Cas2 and an antibody Fv: problems in interface design

Target, CRISPR-associated endoribonuclease Cas2 from Chloroflexota (possibly one domain of it): MNRVIVTYDITDDKARKKISDCCLDYGLDRHQFSVFSGLLKPIHLRALAKALEPLTETGQVLIIQIAADDWEKRIEIGARP
Starting antibody Fv, VH and VL: VH: EVQLQQSGPELVQPGASVKISCKTSGYDENLKSMHWVKQSHGKSLEWIGGIHRGNGYTSYKQSFKDKATLTVDKSSSTAYMELNSLTSEDSAVYYCATFLFEYWGQGTLVTVSA VL: DILLTQSPAILSVSPGERVSFSCRASQSISGLVHWFQQRINGSPRLLIEYATSLASGIPSRFSGSGSGTDFTLTINSVESEDIADYYCQQILSRPFTFGSGTKLEIK

The two are predicted to dock like this:
Amino acid sequence: MNRVIVTYDITDDKARKKISDCCLDYGLDRHQFSVFSGLLKPIHLRALAKALEPLTETGQVLIIQIAADDWEKRIEIGARP
Amino acid sequence: EVQLQQSGPELVQPGASVKISCKTSGYDENLKSMHWVKQSHGKSLEWIGGIHRGNGYTSYKQSFKDKATLTVDKSSSTAYMELNSLTSEDSAVYYCATFLFEYWGQGTLVTVSA
Amino acid sequence: DILLTQSPAILSVSPGERVSFSCRASQSISGLVHWFQQRINGSPRLLIEYATSLASGIPSRFSGSGSGTDFTLTINSVESEDIADYYCQQILSRPFTFGSGTKLEIK
Repeated sequence: MNRVIVTYDITDDKARKKISDCCLDYGLDRHQFSVFSGLLKPIHLRALAKALEPLTETGQVLIIQIAADDWEKRIEIGARP
Repeated sequence: EVQLQQSGPELVQPGASVKISCKTSGYDENLKSMHWVKQSHGKSLEWIGGIHRGNGYTSYKQSFKDKATLTVDKSSSTAYMELNSLTSEDSAVYYCATFLFEYWGQGTLVTVSA
Repeated sequence: DILLTQSPAILSVSPGERVSFSCRASQSISGLVHWFQQRINGSPRLLIEYATSLASGIPSRFSGSGSGTDFTLTINSVESEDIADYYCQQILSRPFTFGSGTKLEIK
């Protein structure tokens, strides 16, 4: 399993809500309004990307895989939502 | 190894409520959602809803929104589904399943007597 | 809601025969479909994930294919232990709907 970050900038309200719902269904945690992270097996990460693809007409989704060492070194400033 | 153990069968009267438990082992509760599925006798499977184990976020199929309530207890690794205002239409086997339905509990038979 | 139509309702075949189960979605689901086996009095058992990927511990006689709206589960040589109901499920979007199932009978 790899840690992933999902971030998106989508202007259509309905699509944006569907992206956040999808991230939650895949068991990801919300870090910011449009930022999620969690652990996914590669096959589930590919499925998430397929599920999000139709929702990108008014913007972009970026998914970044992060090595465990780098994730542990993260700095969080401010309270989570 | 992931295992989901559900509470035993329930025989209840119309109008009552029932609370079904689903205890998990070998699964990372903080990172995954738990889902619930209904199967009436001789009928197909019907998704009820899901709960995010980390923050308690819930989703429901519209027809179950006023029927089912999903909760989790992280300290005991147990998810719960409460069904209220039971009728004969609610008699079914109820399953819990992990994220993306890879692992399933053994099922809990709920029988609503006349 | 995305509707999944399974056909036929019942398949009756002899041991060793090839059998195929059909699942059709009311819209494209990007291959986000699972197949399950359910034996009598048993829980659903994941066979195929994401249309084509064989789940852990599932015999190689099971395979999945299809894309877009049409999906197929195949058993290339049916065994007596394969007597069960078979369901497809879409996992593209809520609600995560299931097909009505196909019952496999062995002559």

Residues are numbered sequentially along each chain as shown, not by an antibody scheme. Cas2 works with Cas1 when CRISPR systems store fragments of foreign DNA. The structures and effects described here are plausible, but they are computed by a structural model and have not been checked by experiment.

The site on Cas2 centers on two helical stretches. One carries D21, L24, D25 and Y26, a mix of acidic and nonpolar side chains; the other carries I43, H44, A47, K50 and A51. The loop residue L28 and the strand residue L39 lie nearby. In the starting model, VH reaches the first stretch with H52 and Y57 of CDR-H2 and with F99 and L100 of CDR-H3, while S33 hydrogen-bonds to the backbone of D25, L31 touches L39, and E102 forms a salt bridge with K41. On the VL side, L32 and Y50 cover the second stretch, E49 touches I43, L92 touches A51, F96 touches D25, and R94 forms salt bridges with D21 and D25. Each variant below is compared with the parent sequence, the best design found up to that point.

Problem: In VH, Y57 of CDR-H2 becomes arginine (Y57R) and L100 of CDR-H3 becomes asparagine (L100N). What happens?

Solution: The pair is predicted to leave binding about unchanged, so the parent sequence stays as it is. Y57 hydrogen-bonds to D21 and lies against L24; R57 keeps only the L24 contact and comes near R30, which has the same charge. L100 touches Y26 and H44, whereas N100 touches H44 alone. These contacts look slightly poorer, and they do not explain the even result.

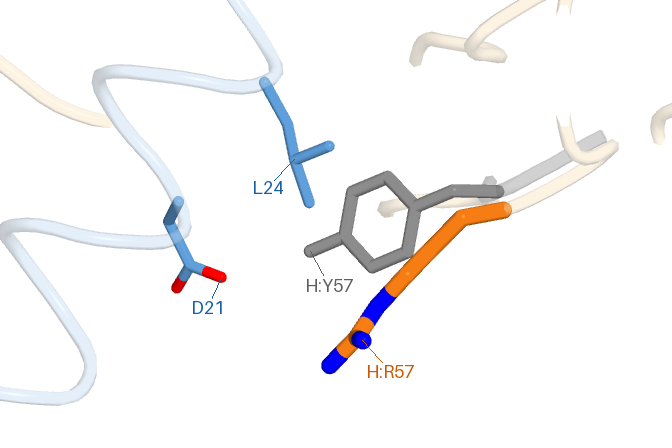
Close-up of VH Y57R with Cas2 residues D21 and L24; the old side chain is gray, the new one orange and the target blue. Throughout, dashed lines are the polar contacts of just the one model drawn; the text follows the consensus of the predictions, so the two can differ.

Problem: Three substitutions come together: VH H52Y in CDR-H2, VH L100I in CDR-H3 and VL S30D in CDR-L1. Is the variant better or worse than the parent sequence?

Solution: This variant is predicted to improve binding, and all three substitutions are carried forward. H52 lies against L24 and hydrogen-bonds to the backbone of L28; Y52 keeps the L24 contact only. I100 touches H44 but no longer Y26. S30 has marginal contact with K50, while D30 rests against it, though close to the like-charged E53. The negative charge of D30 probably suits K50, but the trial cannot say which substitution matters.

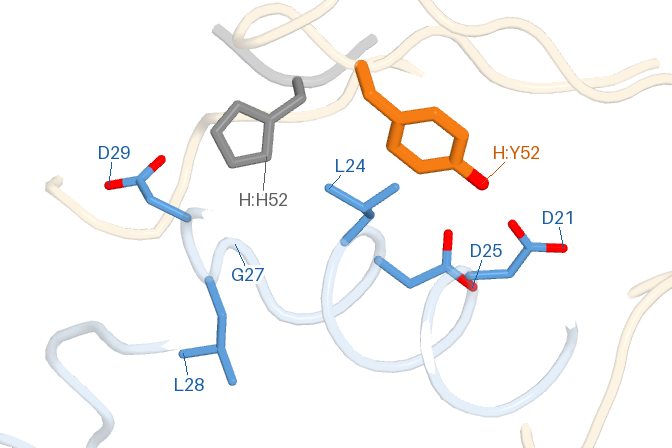
Close-up of VH H52Y with Cas2 residues D21, L24, D25, G27, L28 and D29.

Problem: Now VH I100 becomes leucine (I100L), VL D30 becomes serine (D30S), and VL R94 of CDR-L3 becomes glutamine (R94Q). What should we expect?

Solution: The combination is predicted to impair binding, and none of it is kept. L100 touches Y26 as well as H44, so that position gains a contact. S30 has only a slight contact with K50. R94 lies against D21 and forms salt bridges with D21 and D25; Q94 has just a hydrogen bond to D25. Removing a positive charge that faces two acids is a likely cost, though D30S may share the blame.

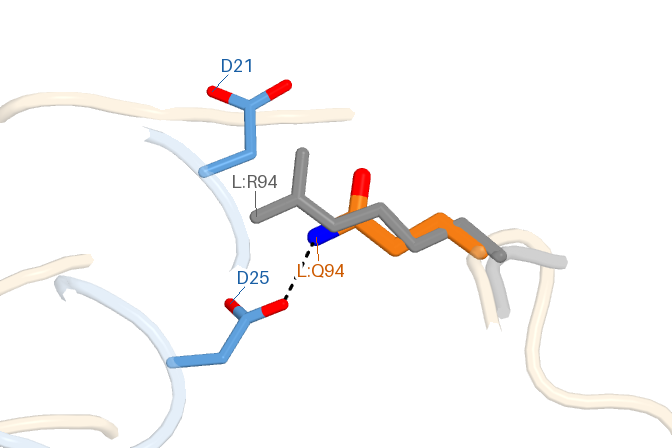
Close-up of VL R94Q with Cas2 residues D21 and D25.

Problem: Two VL positions change: E49, a framework residue, becomes lysine (E49K), and R94 becomes glycine (R94G). How does the variant fare?

Solution: It is predicted to impair binding severely, so the parent sequence is retained. In the parent, E49 touches I43, and R94 makes its contact and salt bridges with D21 and D25. The model cannot place the variant with confidence, so there are no new contacts to compare. Glycine has no side chain with which to reach the two acids, which may contribute, but the effect of E49K cannot be separated from it.

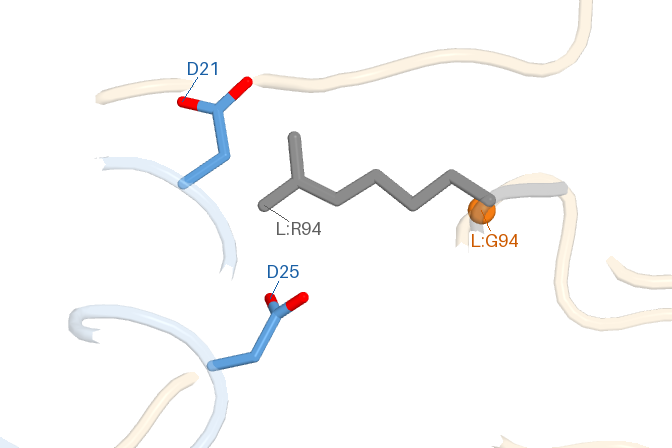
Close-up of VL R94G with Cas2 residues D21 and D25, the variant laid onto the earlier design's pose.

Problem: VH Y52F in CDR-H2 is combined with VL Y50R in CDR-L2 and VL R94S in CDR-L3. What is the outcome?

Solution: Binding is predicted to be strongly impaired, and the three substitutions are dropped. Y52 lies against L24. Y50 covers I43, H44 and A47 and hydrogen-bonds to H44. R94 serves D21 and D25. Once more the variant has no reliable placement, so its contacts cannot be read. Serine is short and uncharged, and so probably a poor stand-in for R94, but three changes at once leave the cause open.

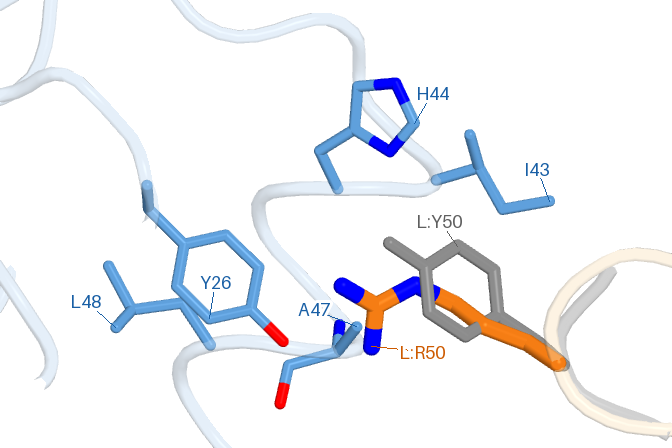
Close-up of VL Y50R with Cas2 residues Y26, I43, H44, A47 and L48, the variant laid onto the earlier design's pose.

Problem: Three VH substitutions are made: S33M in CDR-H1, R53T in CDR-H2 and E102I in CDR-H3. Do they help?

Solution: Together they are predicted to improve binding, and all three join the parent sequence. S33 only grazes L24 and D25, while M33 rests firmly against both. Position 53 makes no lasting target contact before or after. E102 makes none either, and I102 adds a faint touch on H44. Elsewhere, VH H35 gains a hydrogen bond to D25, and F99 gives up D25 for L40 and H44. VH I100 loses its H44 contact and VL E49 its I43 contact. The larger nonpolar side chain of M33 probably suits L24, although the gain belongs to the set.

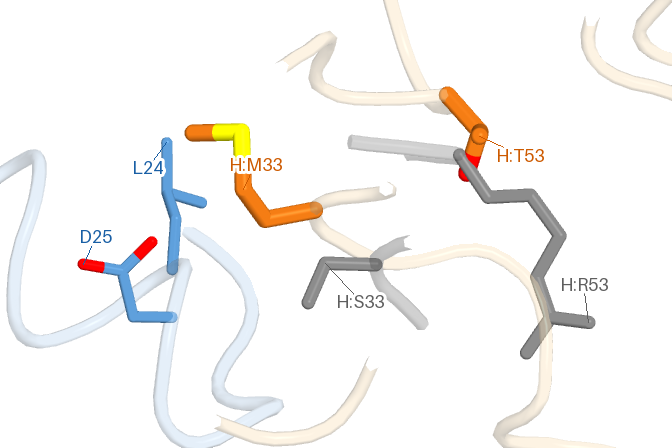
Close-up of VH S33M and R53T with Cas2 residues L24 and D25.

Problem: VH Y57R returns on this new background, with VH N30L in CDR-H1. Is the result different from the parent sequence?

Solution: No clear change in binding is predicted, and the parent sequence stands. Position 30 makes no lasting contact as either residue. Y57 hydrogen-bonds to K17 and D21 and touches D21 and L24. R57 instead forms a salt bridge with D21 and a hydrogen bond to S20, but sits near the positive K17 and R30. VH K32 gains contacts with L24 and L28, and M33 gains one with D21. Attraction to D21 may be offset by repulsion from the two basic residues.

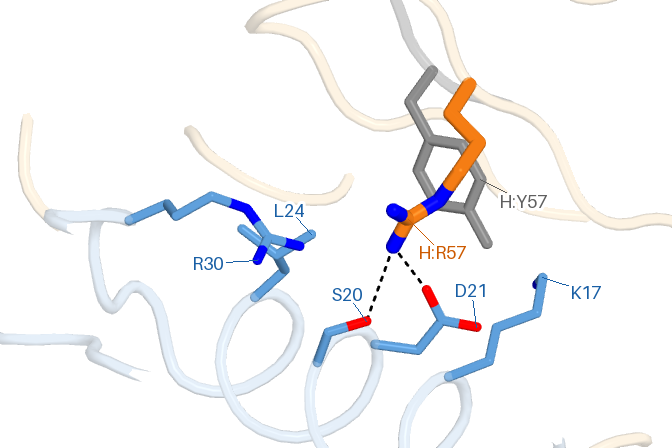
Close-up of VH Y57R with Cas2 residues K17, S20, D21, L24 and R30.

Problem: VH Y52H, VH F99I and VL Y50S are introduced together, one in each of CDR-H2, CDR-H3 and CDR-L2. What follows?

Solution: The variant is predicted to impair binding by a wide margin and is set aside. H52 keeps the L24 contact and the hydrogen bond to D29, and adds one to the backbone of L28. F99 touches Y26, L40 and H44, but I99 only brushes H44. Y50 touches Y26, I43, H44 and A47 and hydrogen-bonds to H44; S50 has slight contact with I43 and A47. The hydrogen bond from H35 to D25 also disappears, while I100 and I102 gain contact with H44. Replacing two aromatic side chains with smaller ones probably uncovers too much surface.

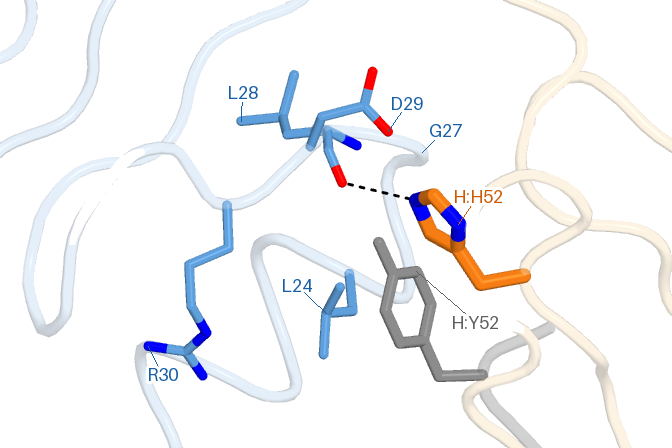
Close-up of VH Y52H with Cas2 residues L24, G27, L28, D29 and R30.

Problem: Three VL substitutions are tried: Y50F and S53V in CDR-L2, and I91L in CDR-L3. How does binding respond?

Solution: It is predicted to stay about the same, and the parent sequence is not replaced. F50 keeps the contacts with Y26, I43, H44 and A47 but loses the hydrogen bond to H44. V53 settles against I43, which S53 scarcely reaches, and position 91 has only a light touch on Y26 either way. VL E49 gains a hydrogen bond to H44, while VH F99 loses L40 and I100 loses its contacts with D25. The aromatic ring at position 50 may matter more than its hydroxyl, unless the other shifts mask a cost.

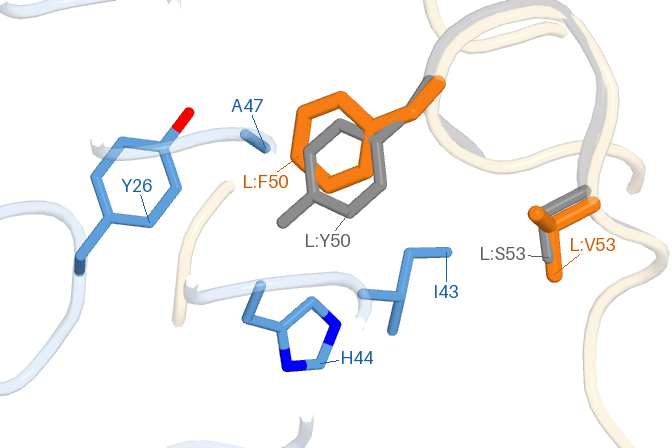
Close-up of VL Y50F and S53V with Cas2 residues Y26, I43, H44 and A47.

Problem: VL S53 becomes asparagine (S53N), and VL R94 becomes glutamine (R94Q). What does this pair do?

Solution: The pair is predicted to impair binding, so neither substitution is kept. N53 makes a fuller contact with I43 than S53 does. R94 lies against D21 and forms a salt bridge with D25; Q94 has only a hydrogen bond to D25. The lost positive charge is the likelier cause, since position 53 gains contact, but the pair is not separated.

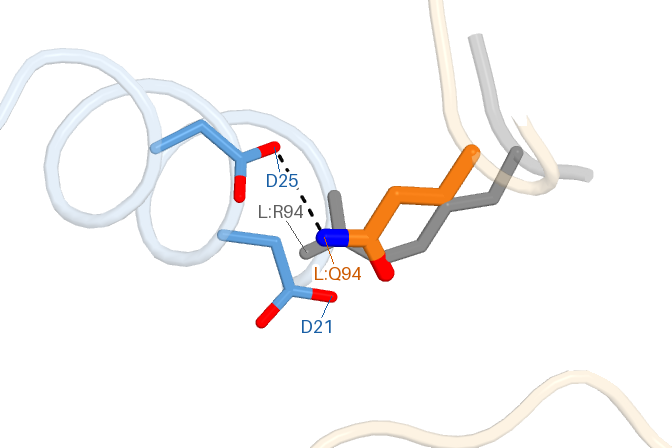
Close-up of VL R94Q with Cas2 residues D21 and D25.

Problem: VL R94Q is now accompanied by VH Y52H and VH I102Y. Where does the variant land?

Solution: Far below the parent sequence: it is predicted to impair binding greatly, and the parent remains. H52 keeps L24 but loses the hydrogen bond to D29. Position 102 has the same slight contact with H44 as before. Q94 now only skims D21 and has no bond to D25. VH Y57 loses its links to K17 and D21, and F99 loses L40. Weaker polar pairing with the acidic residues is a reasonable explanation, shared between positions 52 and 94.

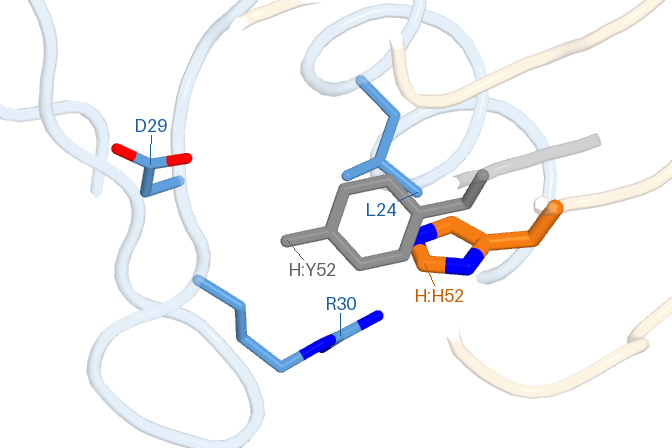
Close-up of VH Y52H with Cas2 residues L24, D29 and R30.

Problem: Three VL substitutions arrive together: D30E and L32R in CDR-L1, and S53P in CDR-L2. What is the effect?

Solution: They are predicted to impair binding drastically, and all are discarded. L32 rests against A47, K50 and A51. The variant adopts a different pose, in which R32 hydrogen-bonds to S20 near the like-charged R16 and R30, E30 touches F33 instead of K50, and P53 makes no lasting contact. A positive side chain probably fits badly where L32 sits, beside two alanines and a lysine, but the changed pose blurs any comparison.

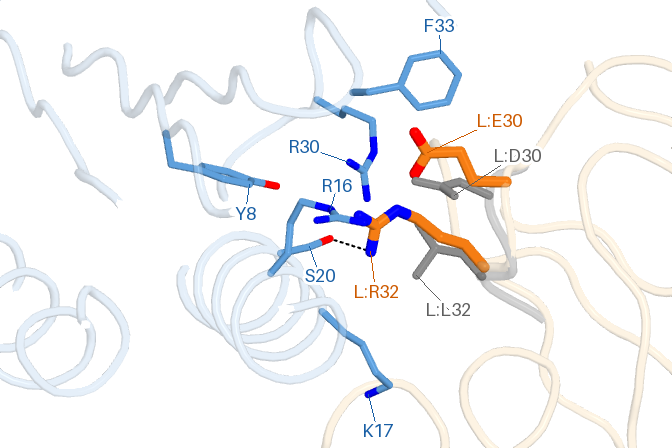
Close-up of VL L32R and D30E with Cas2 residues Y8, R16, K17, S20, R30 and F33, the old binder laid onto the new pose.

Problem: VH Y57E, VH I100L and VL R94A are combined. Does the interface tolerate them?

Solution: It does not appear to: the variant is predicted to impair binding by a large amount, and the parent sequence continues. E57 forms a salt bridge with K17 but loses Y57's contacts with D21 and L24. L100 still touches D25 and Y26, without the backbone-to-backbone hydrogen bond that I100 makes with D25. A94 makes no lasting contact, and F99 loses L40. Alanine is probably too short, and is uncharged, so it cannot replace R94, though the other two changes may add to the loss.

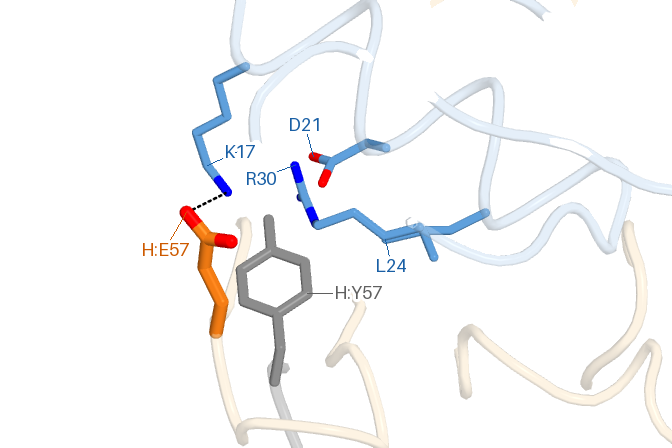
Close-up of VH Y57E with Cas2 residues K17, D21, L24 and R30.

Problem: VH Y57R is tried again, this time with VH L31V in CDR-H1. What is the result?

Solution: This variant is predicted to improve binding, and both substitutions enter the parent sequence. Position 31 makes no lasting contact before or after. R57 exchanges Y57's contacts for a salt bridge with D21 and a hydrogen bond to S20, with K17 nearby. VH K32 gains contact with L24, M33 with D21, and Y52 with D29. A positive charge opposite D21 is plausibly useful. Still, Y57R with N30L brought no gain, so the credit goes to the pair.

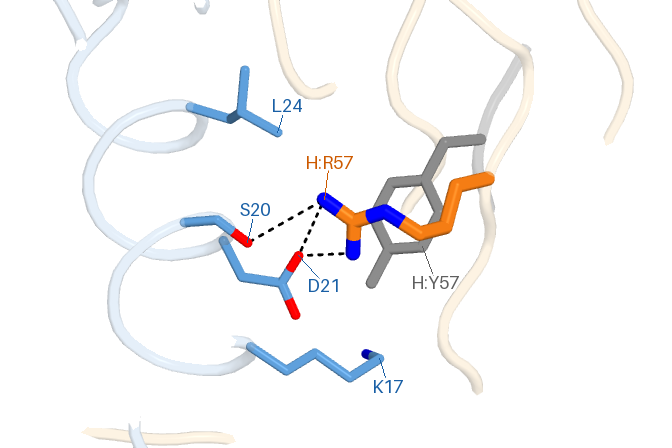
Close-up of VH Y57R with Cas2 residues K17, S20, D21 and L24.

Problem: Two VL substitutions follow: Y50V in CDR-L2 and I91K in CDR-L3. Which way does binding move?

Solution: Downward: the variant is predicted to impair binding, and the parent sequence is unchanged. V50 touches only A47, losing Y26, I43 and H44 along with the hydrogen bond to H44. K91 makes no lasting contact where I91 made a slight one. VH K32 gains a hydrogen bond to the backbone of G27, but VH Y52 loses D29. Valine is smaller than tyrosine and lacks its ring, which likely explains much of the lost coverage.

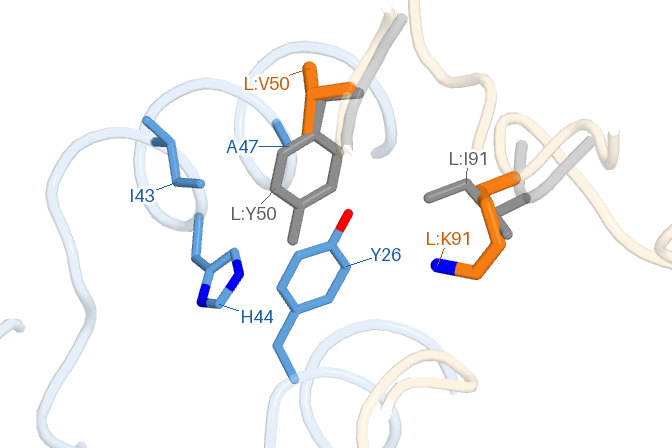
Close-up of VL Y50V and I91K with Cas2 residues Y26, I43, H44 and A47.

Problem: Phenylalanine replaces a basic residue in each chain: VH K32F in CDR-H1 and VL R94F in CDR-L3. What happens?

Solution: The variant is predicted to impair binding heavily, and neither substitution is retained. K32 touches L24, G27 and D29 and forms a salt bridge with D29; R94 lies against D21 and pairs with D25. The model gives no dependable position for the variant, so its new contacts are unknown. Phenylalanine cannot form either salt bridge, a likely factor, but the two losses cannot be told apart.

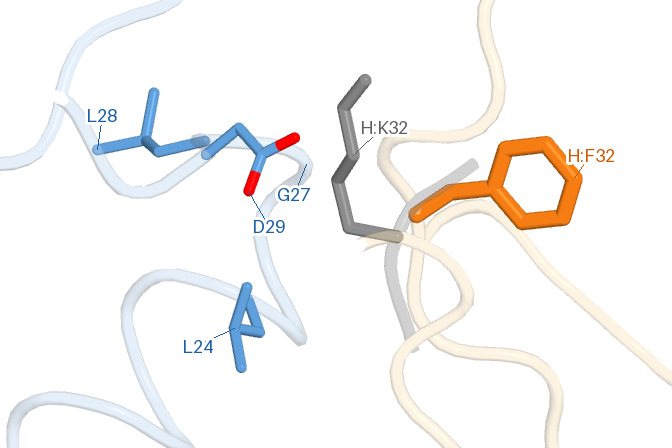
Close-up of VH K32F with Cas2 residues L24, G27, L28 and D29, the variant laid onto the earlier design's pose.

Problem: VH H35 of CDR-H1 becomes arginine (H35R), and VH F99 of CDR-H3 becomes histidine (F99H). Does the extra polarity pay?

Solution: It is predicted to impair binding markedly, so the parent sequence is kept. R35 does gain contacts, with a salt bridge to D25 and a hydrogen bond to its backbone. H99, however, touches and hydrogen-bonds to H44 alone, where F99 covers Y26, G27, L40 and H44. K32 loses L24, and M33 loses D21 and L24. The smaller, more polar histidine probably covers this patch poorly, and the new charge pairing does not make up for it.

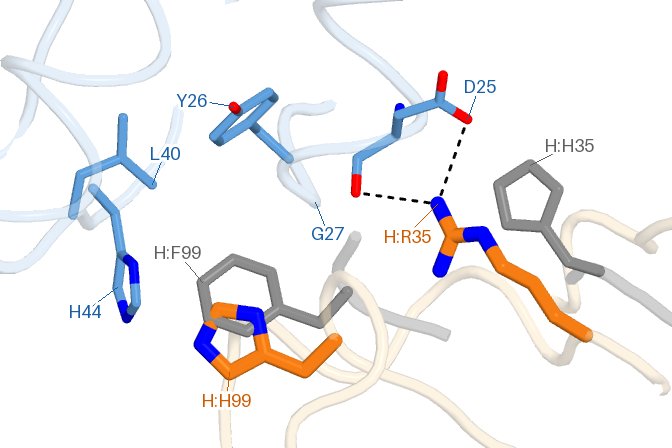
Close-up of VH F99H and H35R with Cas2 residues D25, Y26, G27, L40 and H44.

The best design overall is therefore the variant that joined VH L31V and Y57R to the earlier gains. It differs from the start by VH L31V, S33M, H52Y, R53T, Y57R, L100I and E102I, and by VL S30D, and it is predicted to bind far better.

Final antibody Fv, VH and VL: VH: EVQLQQSGPELVQPGASVKISCKTSGYDENVKMMHWVKQSHGKSLEWIGGIYTGNGRTSYKQSFKDKATLTVDKSSSTAYMELNSLTSEDSAVYYCATFIFIYWGQGTLVTVSA VL: DILLTQSPAILSVSPGERVSFSCRASQSIDGLVHWFQQRINGSPRLLIEYATSLASGIPSRFSGSGSGTDFTLTINSVESEDIADYYCQQILSRPFTFGSGTKLEIK

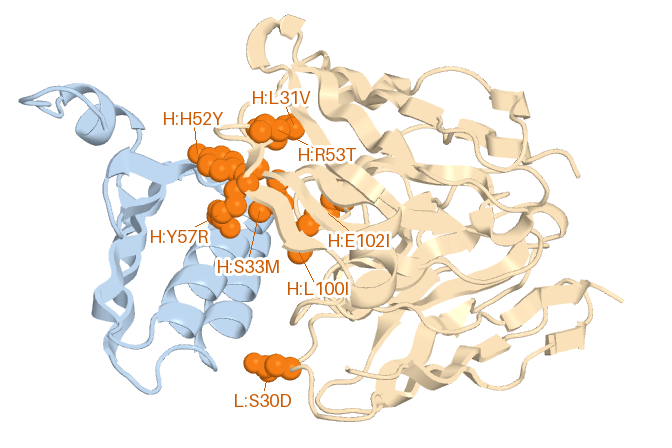
The whole final complex, with Cas2 pale blue, the binder pale orange and the side chains that differ from the start as orange spheres.

What does this target want from a binder? The predictions favor positive side chains facing its acidic residues. VL R94 serves D21 and D25, and every variant that replaces it, with Q, G, S, A or F, is predicted to be worse, always alongside other substitutions. VH K32 pairs with D29, and VH R57 pairs with D21, though R57's benefit depends on its company or background.

They also favor broad aromatic or nonpolar cover. VL Y50 lies over Y26, I43, H44 and A47; phenylalanine there appears tolerable, while variants with R, S or V fare worse. VH F99 covers Y26, G27, L40 and H44, and both variants that replace it fare much worse. VH M33 suits L24, and VL L32 suits A47 and A51. VH Y52 combines contact with L24 and a hydrogen bond to D29, and VL D30 offers a negative charge to K50.

The designs to avoid, on these predictions, are those that strip the charge from VL R94, shrink VL Y50 or VH F99, or place arginine at VL 50 or 32. Most of these changes were tested in combination, so each lesson is a strong hint rather than an isolated effect.